# Binder notebook: a nanobody against a polyvalent protein associated domain

Target, the large polyvalent protein associated domain-containing protein from unclassified Desulfobacteraceae (possibly one domain of it): MRIDLKEQELTDNLFRVVKEKYPEIEFVKITRSPDDPSHIWINVAVPEDEDRQIELNQFAAEKEHDILLDYGYWISVIPYSVLSAPAKMISENEYAGSHRIF

Starting nanobody, numbered sequentially like the target: QVQLQESGGGLVQAGGSLRLSCAASGSNIRIYRGGWYRQAPGKQRELVAAINRRGSTAYANSVKGRFTISRDNAANTVYLQMNSLKPEDTAVYYCNVLLQPGGGSPQNYWGQGTQVTVSS

In silico complex, binder last:
Amino acid sequence: MRIDLKEQELTDNLFRVVKEKYPEIEFVKITRSPDDPSHIWINVAVPEDEDRQIELNQFAAEKEHDILLDYGYWISVIPYSVLSAPAKMISENEYAGSHRIF
Amino acid sequence: QVQLQESGGGLVQAGGSLRLSCAASGSNIRIYRGGWYRQAPGKQRELVAAINRRGSTAYANSVKGRFTISRDNAANTVYLQMNSLKPEDTAVYYCNVLLQPGGGSPQNYWGQGTQVTVSS
């Protein structure tokens, strides 16, 4: 996947801020929405506790909205379902394209 | 694909009422959470009200007893009833929904914002 320098900066910062508050999330990969190439997805493994997921999603939405209002970029933290991938594929070997974020 | 349409804002006298609506359009939508935020000039955006999948609600202290959030799952719409409006309620109001577009993962969507102006 190809992203420009500003997209990379905003993406890295968004993940870092959410990870700081919710240390249990794990980075999976960066993708673009299949419906909108300008919409960047940060795919993350999320806690199984529903109340914790709701808190995380609300916090992420607030930070995502800041980015949209301040810079005009649409970047979202997207829950990545463990059930949609084989158990072996959720190990530390899974990568985002050509970028590392933190 | 998914579009949010906000409506119901405008100018109102103090003590008046407005009802904001946030309708999600798209195929096979499921709304997991709805909420309203507001931002006045020179201030940080704040959460006003939220409603979850089961209908449980939360409110900012400044609006408790005056504002009511509700949802209509068949219409994929979230509402904010605002009663006893005060000049300090003047702000741009933003709808936020966590929804699952057809076949996809849940995502946050934001409305474009609607102005509410309460005159004294």
């Amino acid at each position: 996947m190809r992203i420009d320098l500003k997209e990379q900066e905003l993406t890295d910062n968004l993940f870092r801020v959410v990870k700081e508050k919710y240390p249990e999330i794990e980075f999976v990969k960066i993708t673009r929405s299949p419906d909108d190439p300008s919409h960047i997805w940060i795919n993350v493994a999320v806690p199984e506790d529903e109340d914790r997921q709701i808190e995380l999603n609300q916090f992420a939405a607030e930070k995502e909205h800041d980015i949209l209002l301040d810079y005009g970029y649409w970047i979202s933290v997207i829950p990545y379902s463990v059930l949609s991938a084989p158990a072996k594929m959720i190990s530390e070997n899974e990568y985002a394209g050509s970028h590392r974020i933190f | 694909q998914v579009q949010l349409q906000e409506s119901g804002g405008g100018l109102v006298q103090a003590g008046g009422s407005l009802r904001l609506s946030c309708a999600a359009s798209g195929s096979n939508i499921r709304i997991y959470r709805g909420g309203w935020y507001r931002q006045a000039p020179g201030k940080q955006r704040e959460l006003v009200a939220a409603i979850n999948r089961r209908g449980s609600t939360a409110y900012a202290n400044s609006v408790k007893g005056r504002f009511t959030i509700s949802r209509d799952n068949a219409a994929n719409t979230v509402y904010l009833q605002m009663n006893s409006l005060k000049p300090e309620d003047t702000a741009v109001y933003y709808c936020n929904v966590l929804l699952q577009p057809g076949g996809g993962s849940p995502q946050n969507y934001w409305g474009q914002g609607t102005q509410v102006t309460v005159s004294s």

Every structure here is modelled, and every effect on binding comes from a prediction model's scoring of the interface; nothing has been measured.

## CDR1 and CDR3 around target N57

Annotation for the first variant, R33K with N96M, L98V and P106V: the four substitutions make the nanobody bind the target much worse than the starting design, by prediction. In that design, R33 in CDR1 lies against target Q58, and L98 in CDR3 lies against target N57. N96 and P106, also in CDR3, only graze the target, at A61 and at I78 and P79. The variant has no reliably modelled pose, so its new contacts cannot be read. All four changes arrive together, and none can be singled out. The starting design remains the incumbent.

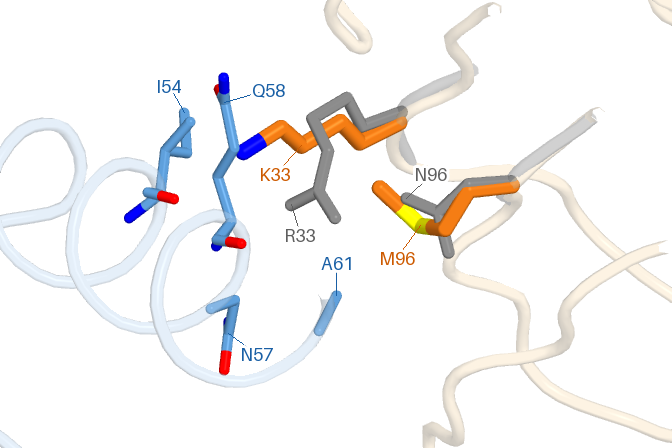
Close-up of binder substitutions R33K and N96M near target I54, N57, Q58 and A61, with old side chains gray, new ones orange and target residues blue, the variant laid onto the earlier design's pose. Each close-up shows one of several predicted models, with close polar atoms joined by dashes; the description keeps to bonds found in a majority of the models.

Tried R33K, N52S and S105N together; binding to the target rises, per model. K33 lightly touches target N57 and Q58, where R33 leaned on Q58 alone. Position 52, in CDR2, has no steady target contact with either residue. In CDR3, S105 gives up a hydrogen bond to the backbone of target P79, and N105 makes only light contact with I78 and P79. The binder also shifts its pose. These contacts do not explain the gain, and the three changes cannot be separated. K33, S52 and N105 are carried forward in the new incumbent.

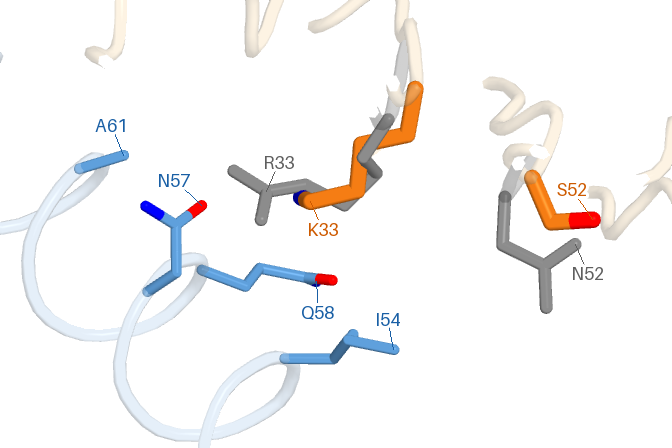
Close-up of binder substitutions R33K and N52S near target I54, N57, Q58 and A61.

Evaluated K33L. This binder is predicted to bind far more weakly than the incumbent. K33 sits lightly beside target N57 and Q58, both polar; with L33 the model no longer settles on a dependable pose. A likely reason is that leucine replaces a charged, polar group with a greasy one that cannot hydrogen-bond to such neighbors. K33 stays.

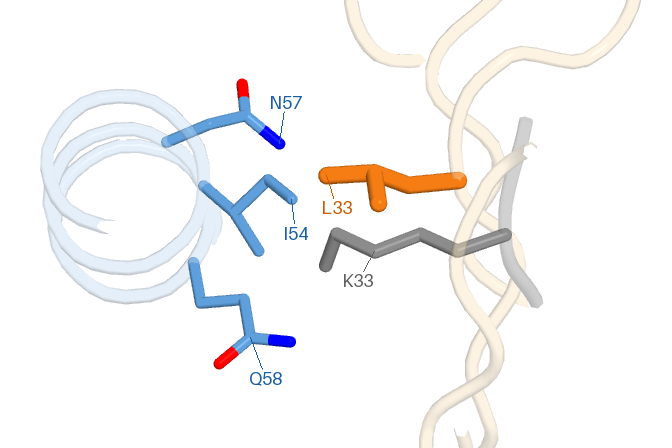
Close-up of binder substitution K33L near target I54, N57 and Q58.

Predicted binding by the N108T variant trails that of the incumbent by a wide margin. N108, in CDR3, hydrogen-bonds to target N57 and rests on target A61. With T108, confidence in the pose is lost. Threonine is smaller and lacks the amide group, so it probably cannot replace both contacts at once. N108 stays.

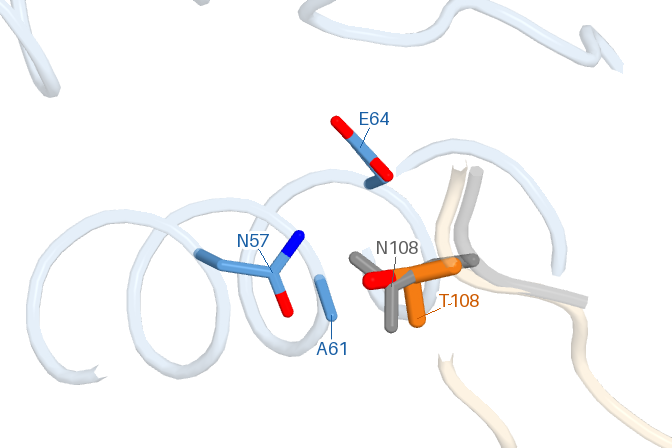
Close-up of binder substitution N108T near target N57, A61 and E64, the variant laid onto the earlier design's pose.

## CDR3 against the W41 and I78 strands

Q107G appears strongly detrimental to binding in the model's estimate. Q107, in CDR3, lies against target W41 and I78. Glycine has no side chain to offer there, and no trustworthy pose emerges. Glycine also makes a backbone more flexible, which may leave this part of the loop poorly held. Q107 stays.

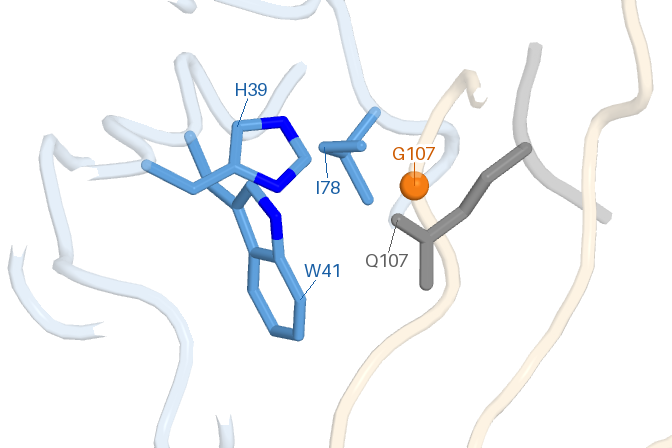
Close-up of binder substitution Q107G near target H39, W41 and I78.

Annotation for Q107A: the substitution makes the nanobody bind the target better, by prediction. A107 reaches less than Q107 did, brushing target H39, S76 and I78. The pose shifts, however, and other CDR3 residues gain contacts: P101 against target D35, and N105 against target W41. One inference is that a small side chain lets the loop settle closer, while alanine avoids glycine's extra flexibility. A107 is carried forward.

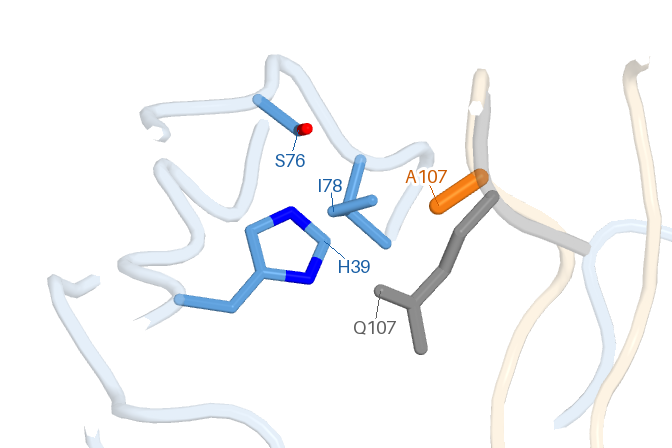
Close-up of binder substitution Q107A near target H39, S76 and I78, the old binder laid onto the new pose.

## CDR1, CDR2 and the CDR3 tip

Tried Y32H, K33P and N105S together; binding to the target drops sharply, per model. In the incumbent, K33 hydrogen-bonds to target N57, and N105 lies against target W41 and I78. P33 has no steady target contact, and S105 keeps only W41. Position 32, in CDR1, has none before or after. The pose moves as well. Proline has no polar side chain to replace lysine's hydrogen bond, which probably contributes, but the three effects are not isolated. The incumbent is unchanged.

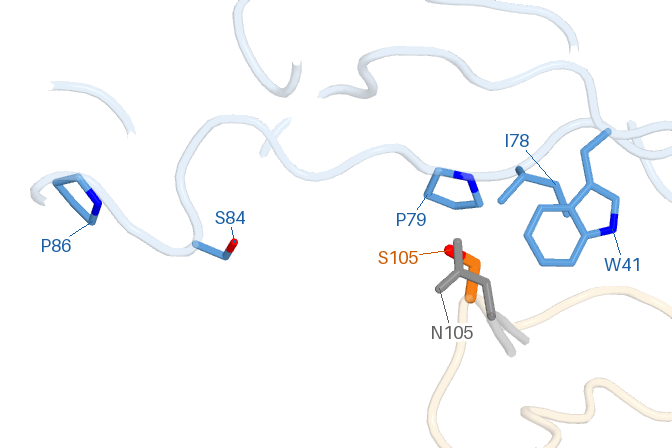
Close-up of binder substitution N105S near target W41, I78, P79, S84 and P86.

Evaluated Y32W, R54N and P106L. This binder is expected to bind much more weakly than the incumbent. Residues 32 in CDR1 and 54 in CDR2 have no steady target contact in either version. L106 in CDR3 grazes target I78 and P79, where P106 grazes I78 alone. In the shifted pose, L98 gains packing on target N57, while P101 loses its packing on target D35. That exchange does not account for so large a drop. None of the three changes is kept.

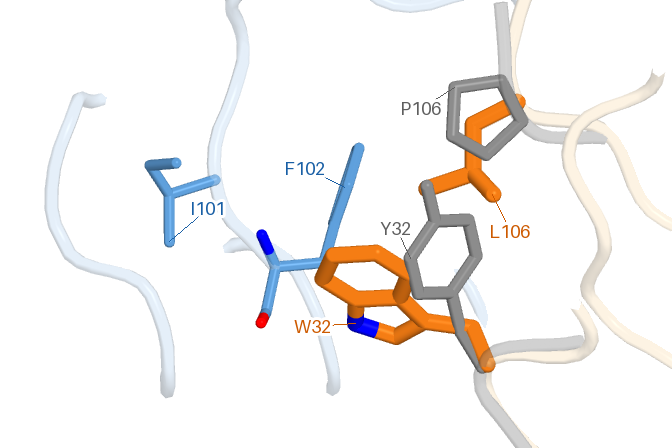
Close-up of binder substitutions P106L and Y32W near target I101 and F102, the old binder laid onto the new pose.

Predicted binding by the I29S variant trails that of the incumbent by a wide margin. Residue 29, in CDR1, has no steady target contact as isoleucine or as serine, and no other contact change is seen. The interface gives no explanation, so none is offered. I29 stays.

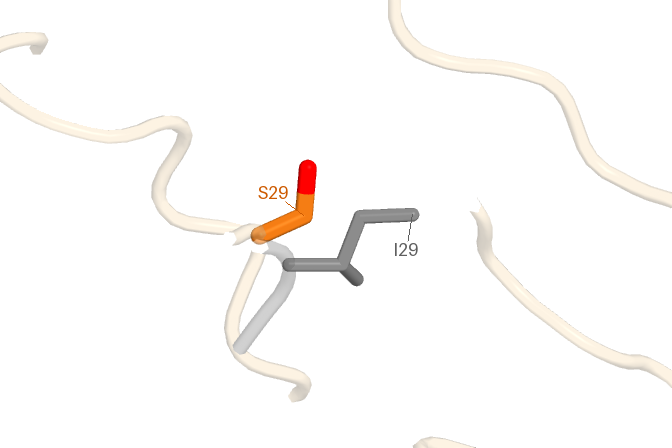
Close-up of binder substitution I29S, with no target residue close enough to be drawn.

## CDR3 facing D35, W41 and W74

I29S, P101L, G104M and Y109H together appear beneficial to binding in the model. M104 now packs on target P34, D35 and W41, where G104 only grazed W41. L101 still packs on target D35, as P101 did, and H109 still packs on target W74, as Y109 did. N105 gains a hydrogen bond to the backbone of target P79. Methionine's long, flexible side chain plausibly supplies much of the new surface, though no variant tests it alone. I29S alone was predicted to hurt on this same background, so the gain presumably comes from the other changes or from the combination. All four are carried forward.

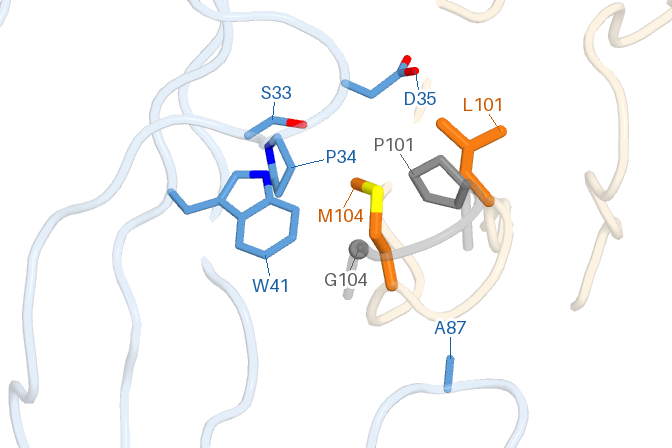
Close-up of binder substitutions G104M and P101L near target S33, P34, D35, W41 and A87.

Annotation for I51T, L101G and H109P: together they make the nanobody bind the target far worse, by prediction. L101 packs on target D35 and H109 on target W74, while I51, in CDR2, has no steady target contact. No dependable pose is left to compare. Glycine removes the side chain at 101 and proline removes the aromatic ring at 109, so both contacts are probably weakened, but the shares cannot be divided. The incumbent stands.

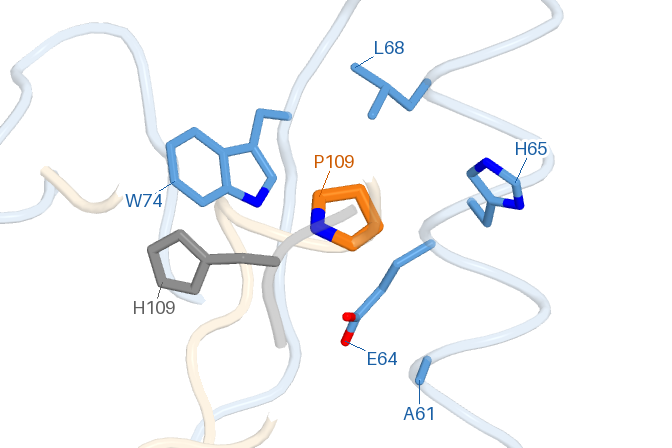
Close-up of binder substitution H109P near target A61, E64, H65, L68 and W74, the variant laid onto the earlier design's pose.

## Loop residues at the edge of the contact

Tried Y32P, I51G, S52G and P106S; binding to the target falls steeply, per model. Of these four positions, only P106 touches the target in the incumbent, and only lightly, at I78. The variant's pose is not reliable. Proline stiffens a backbone and glycine loosens it, so altered loop shape is a plausible cause, though the four changes remain entangled. None is kept.

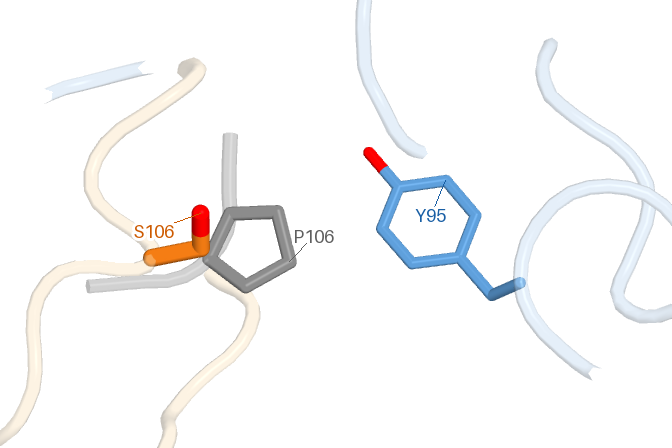
Close-up of binder substitution P106S near target Y95, the variant laid onto the earlier design's pose.

Evaluated Y32R, G34S and L98I. This binder is predicted to bind much more weakly than the incumbent. Positions 32 and 34, in CDR1, have no steady target contact in either version, and residue 98 grazes target N57 as leucine or isoleucine. The shifted pose, however, loses the hydrogen bonds from both K33 and N108 to target N57. Losing two polar contacts fits the drop, but which substitution causes the shift is unknown. The incumbent stays.

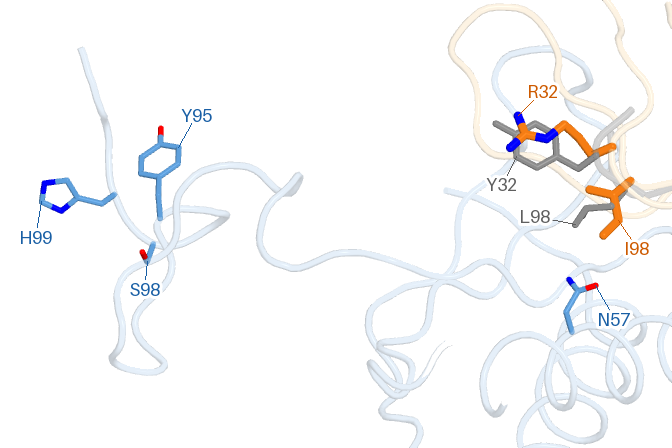
Close-up of binder substitutions L98I and Y32R near target N57, Y95, S98 and H99.

Predicted binding by the R54P variant falls far short of the incumbent's. R54, in CDR2, makes no steady target contact, so no lost interaction explains the result. The model cannot place the variant with confidence. Proline's rigid ring may distort the loop. R54 stays.

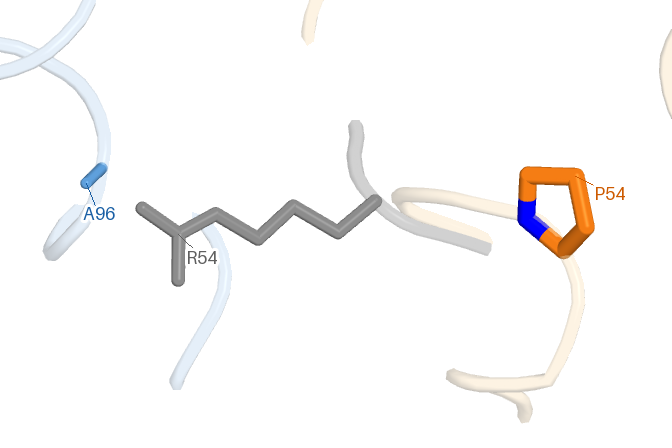
Close-up of binder substitution R54P near target A96, the variant laid onto the earlier design's pose.

## Positions 101, 33 and 105

L101I appears beneficial to binding, by prediction. Both residues pack on target D35, and the pose shifts; the contacts do not show why isoleucine does better. The two side chains are equally greasy and similar in size, differing mainly in where they branch. I101 is carried forward.

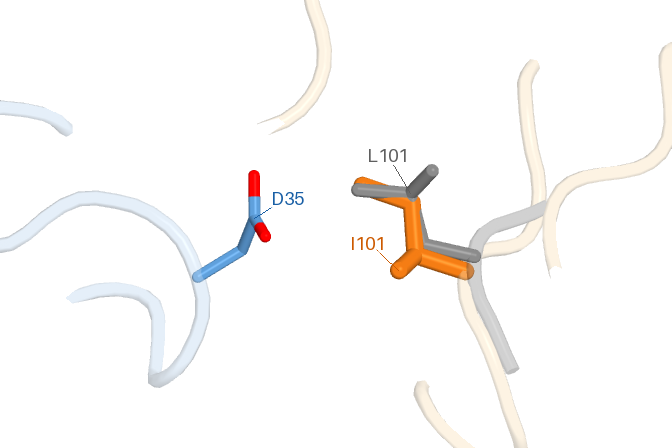
Close-up of binder substitution L101I near target D35.

Annotation for K33V: the substitution makes the nanobody bind the target far worse, by prediction. K33 hydrogen-bonds to target N57; V33 cannot, and merely brushes the target's own I101. As the pose shifts, framework residue Y37 also loses its hydrogen bond to target E62. The loss of polar contacts is a reasonable explanation. K33 stays.

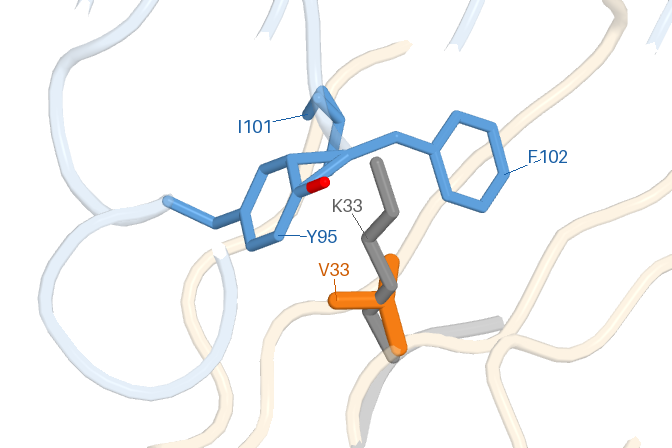
Close-up of binder substitution K33V near target Y95, I101 and F102, the old binder laid onto the new pose.

Tried N105P; binding to the target holds about steady, per model. N105 packs on target I78 and hydrogen-bonds to the backbone of target P79. P105 gives up that bond but packs on both W41 and I78. Elsewhere, the backbone hydrogen bond from V2 to target D35 and the packing of binder I101 on D35 disappear. The added packing may offset these losses. With no predicted gain, N105 stays.

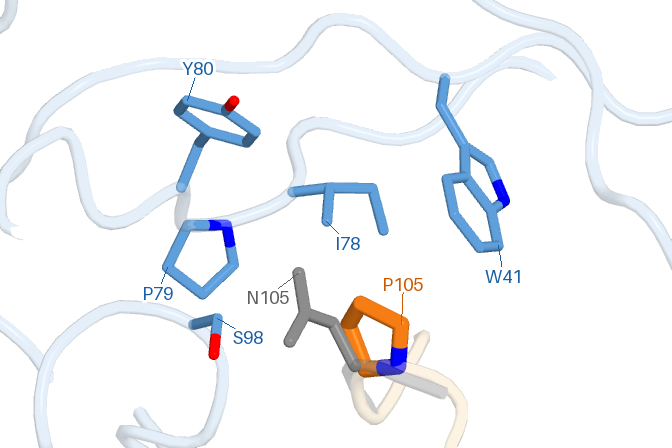
Close-up of binder substitution N105P near target W41, I78, P79, Y80 and S98.

The overall best is therefore the L101I variant, predicted to bind far better than the starting design. Relative to that start it carries I29S, R33K, N52S, P101I, G104M, S105N, Q107A and Y109H.

Final nanobody: QVQLQESGGGLVQAGGSLRLSCAASGSNSRIYKGGWYRQAPGKQRELVAAISRRGSTAYANSVKGRFTISRDNAANTVYLQMNSLKPEDTAVYYCNVLLQIGGMNPANHWGQGTQVTVSS

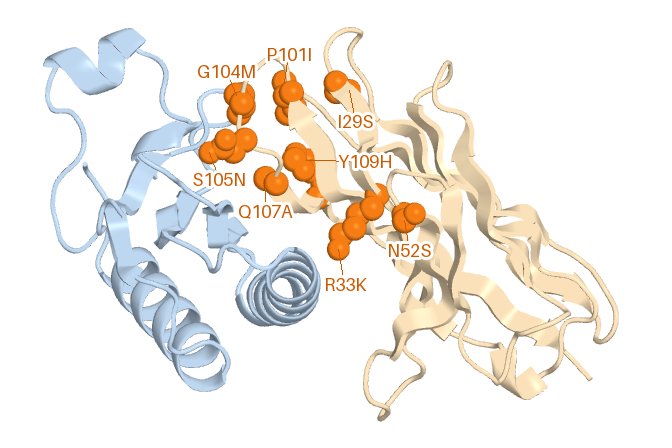
The whole final complex, with the target pale blue, the binder pale orange, and the side chains that differ from the start shown as orange spheres.

## What this target wants from a binder

The predictions favor a polar center around target N57. Binder position 33 favors lysine: leucine and valine each do far worse alone, and proline does so in a group. Lysine replaced arginine only alongside other changes, so those two are not directly compared. Position 108 favors asparagine, since threonine alone is predicted to be much worse.

Along CDR3, position 107 favors a small side chain, but alanine rather than glycine. Position 101 favors a compact greasy residue against target D35, with isoleucine ahead of leucine. Methionine at 104 adds packing on P34, D35 and W41, though its benefit is untested in isolation. Position 105 accepts asparagine or proline about equally. Position 109 meets target W74 with an aromatic ring, either tyrosine or histidine; proline there appears only in a failing group.

The framework contributes too. R45 forms a salt bridge with target D66 and hydrogen bonds with E62 and H65, while Y37, Y94 and W110 add contacts with the same helical region. These residues were never varied, so keeping them is prudent rather than proven.

Residues without target contact still call for caution. R54P is predicted to be harmful alone, and every group that changes Y32 does badly, though Y32 is never tested by itself. I29S hurts alone yet is tolerated within a favorable group, a reminder that a substitution's predicted effect can depend on its background.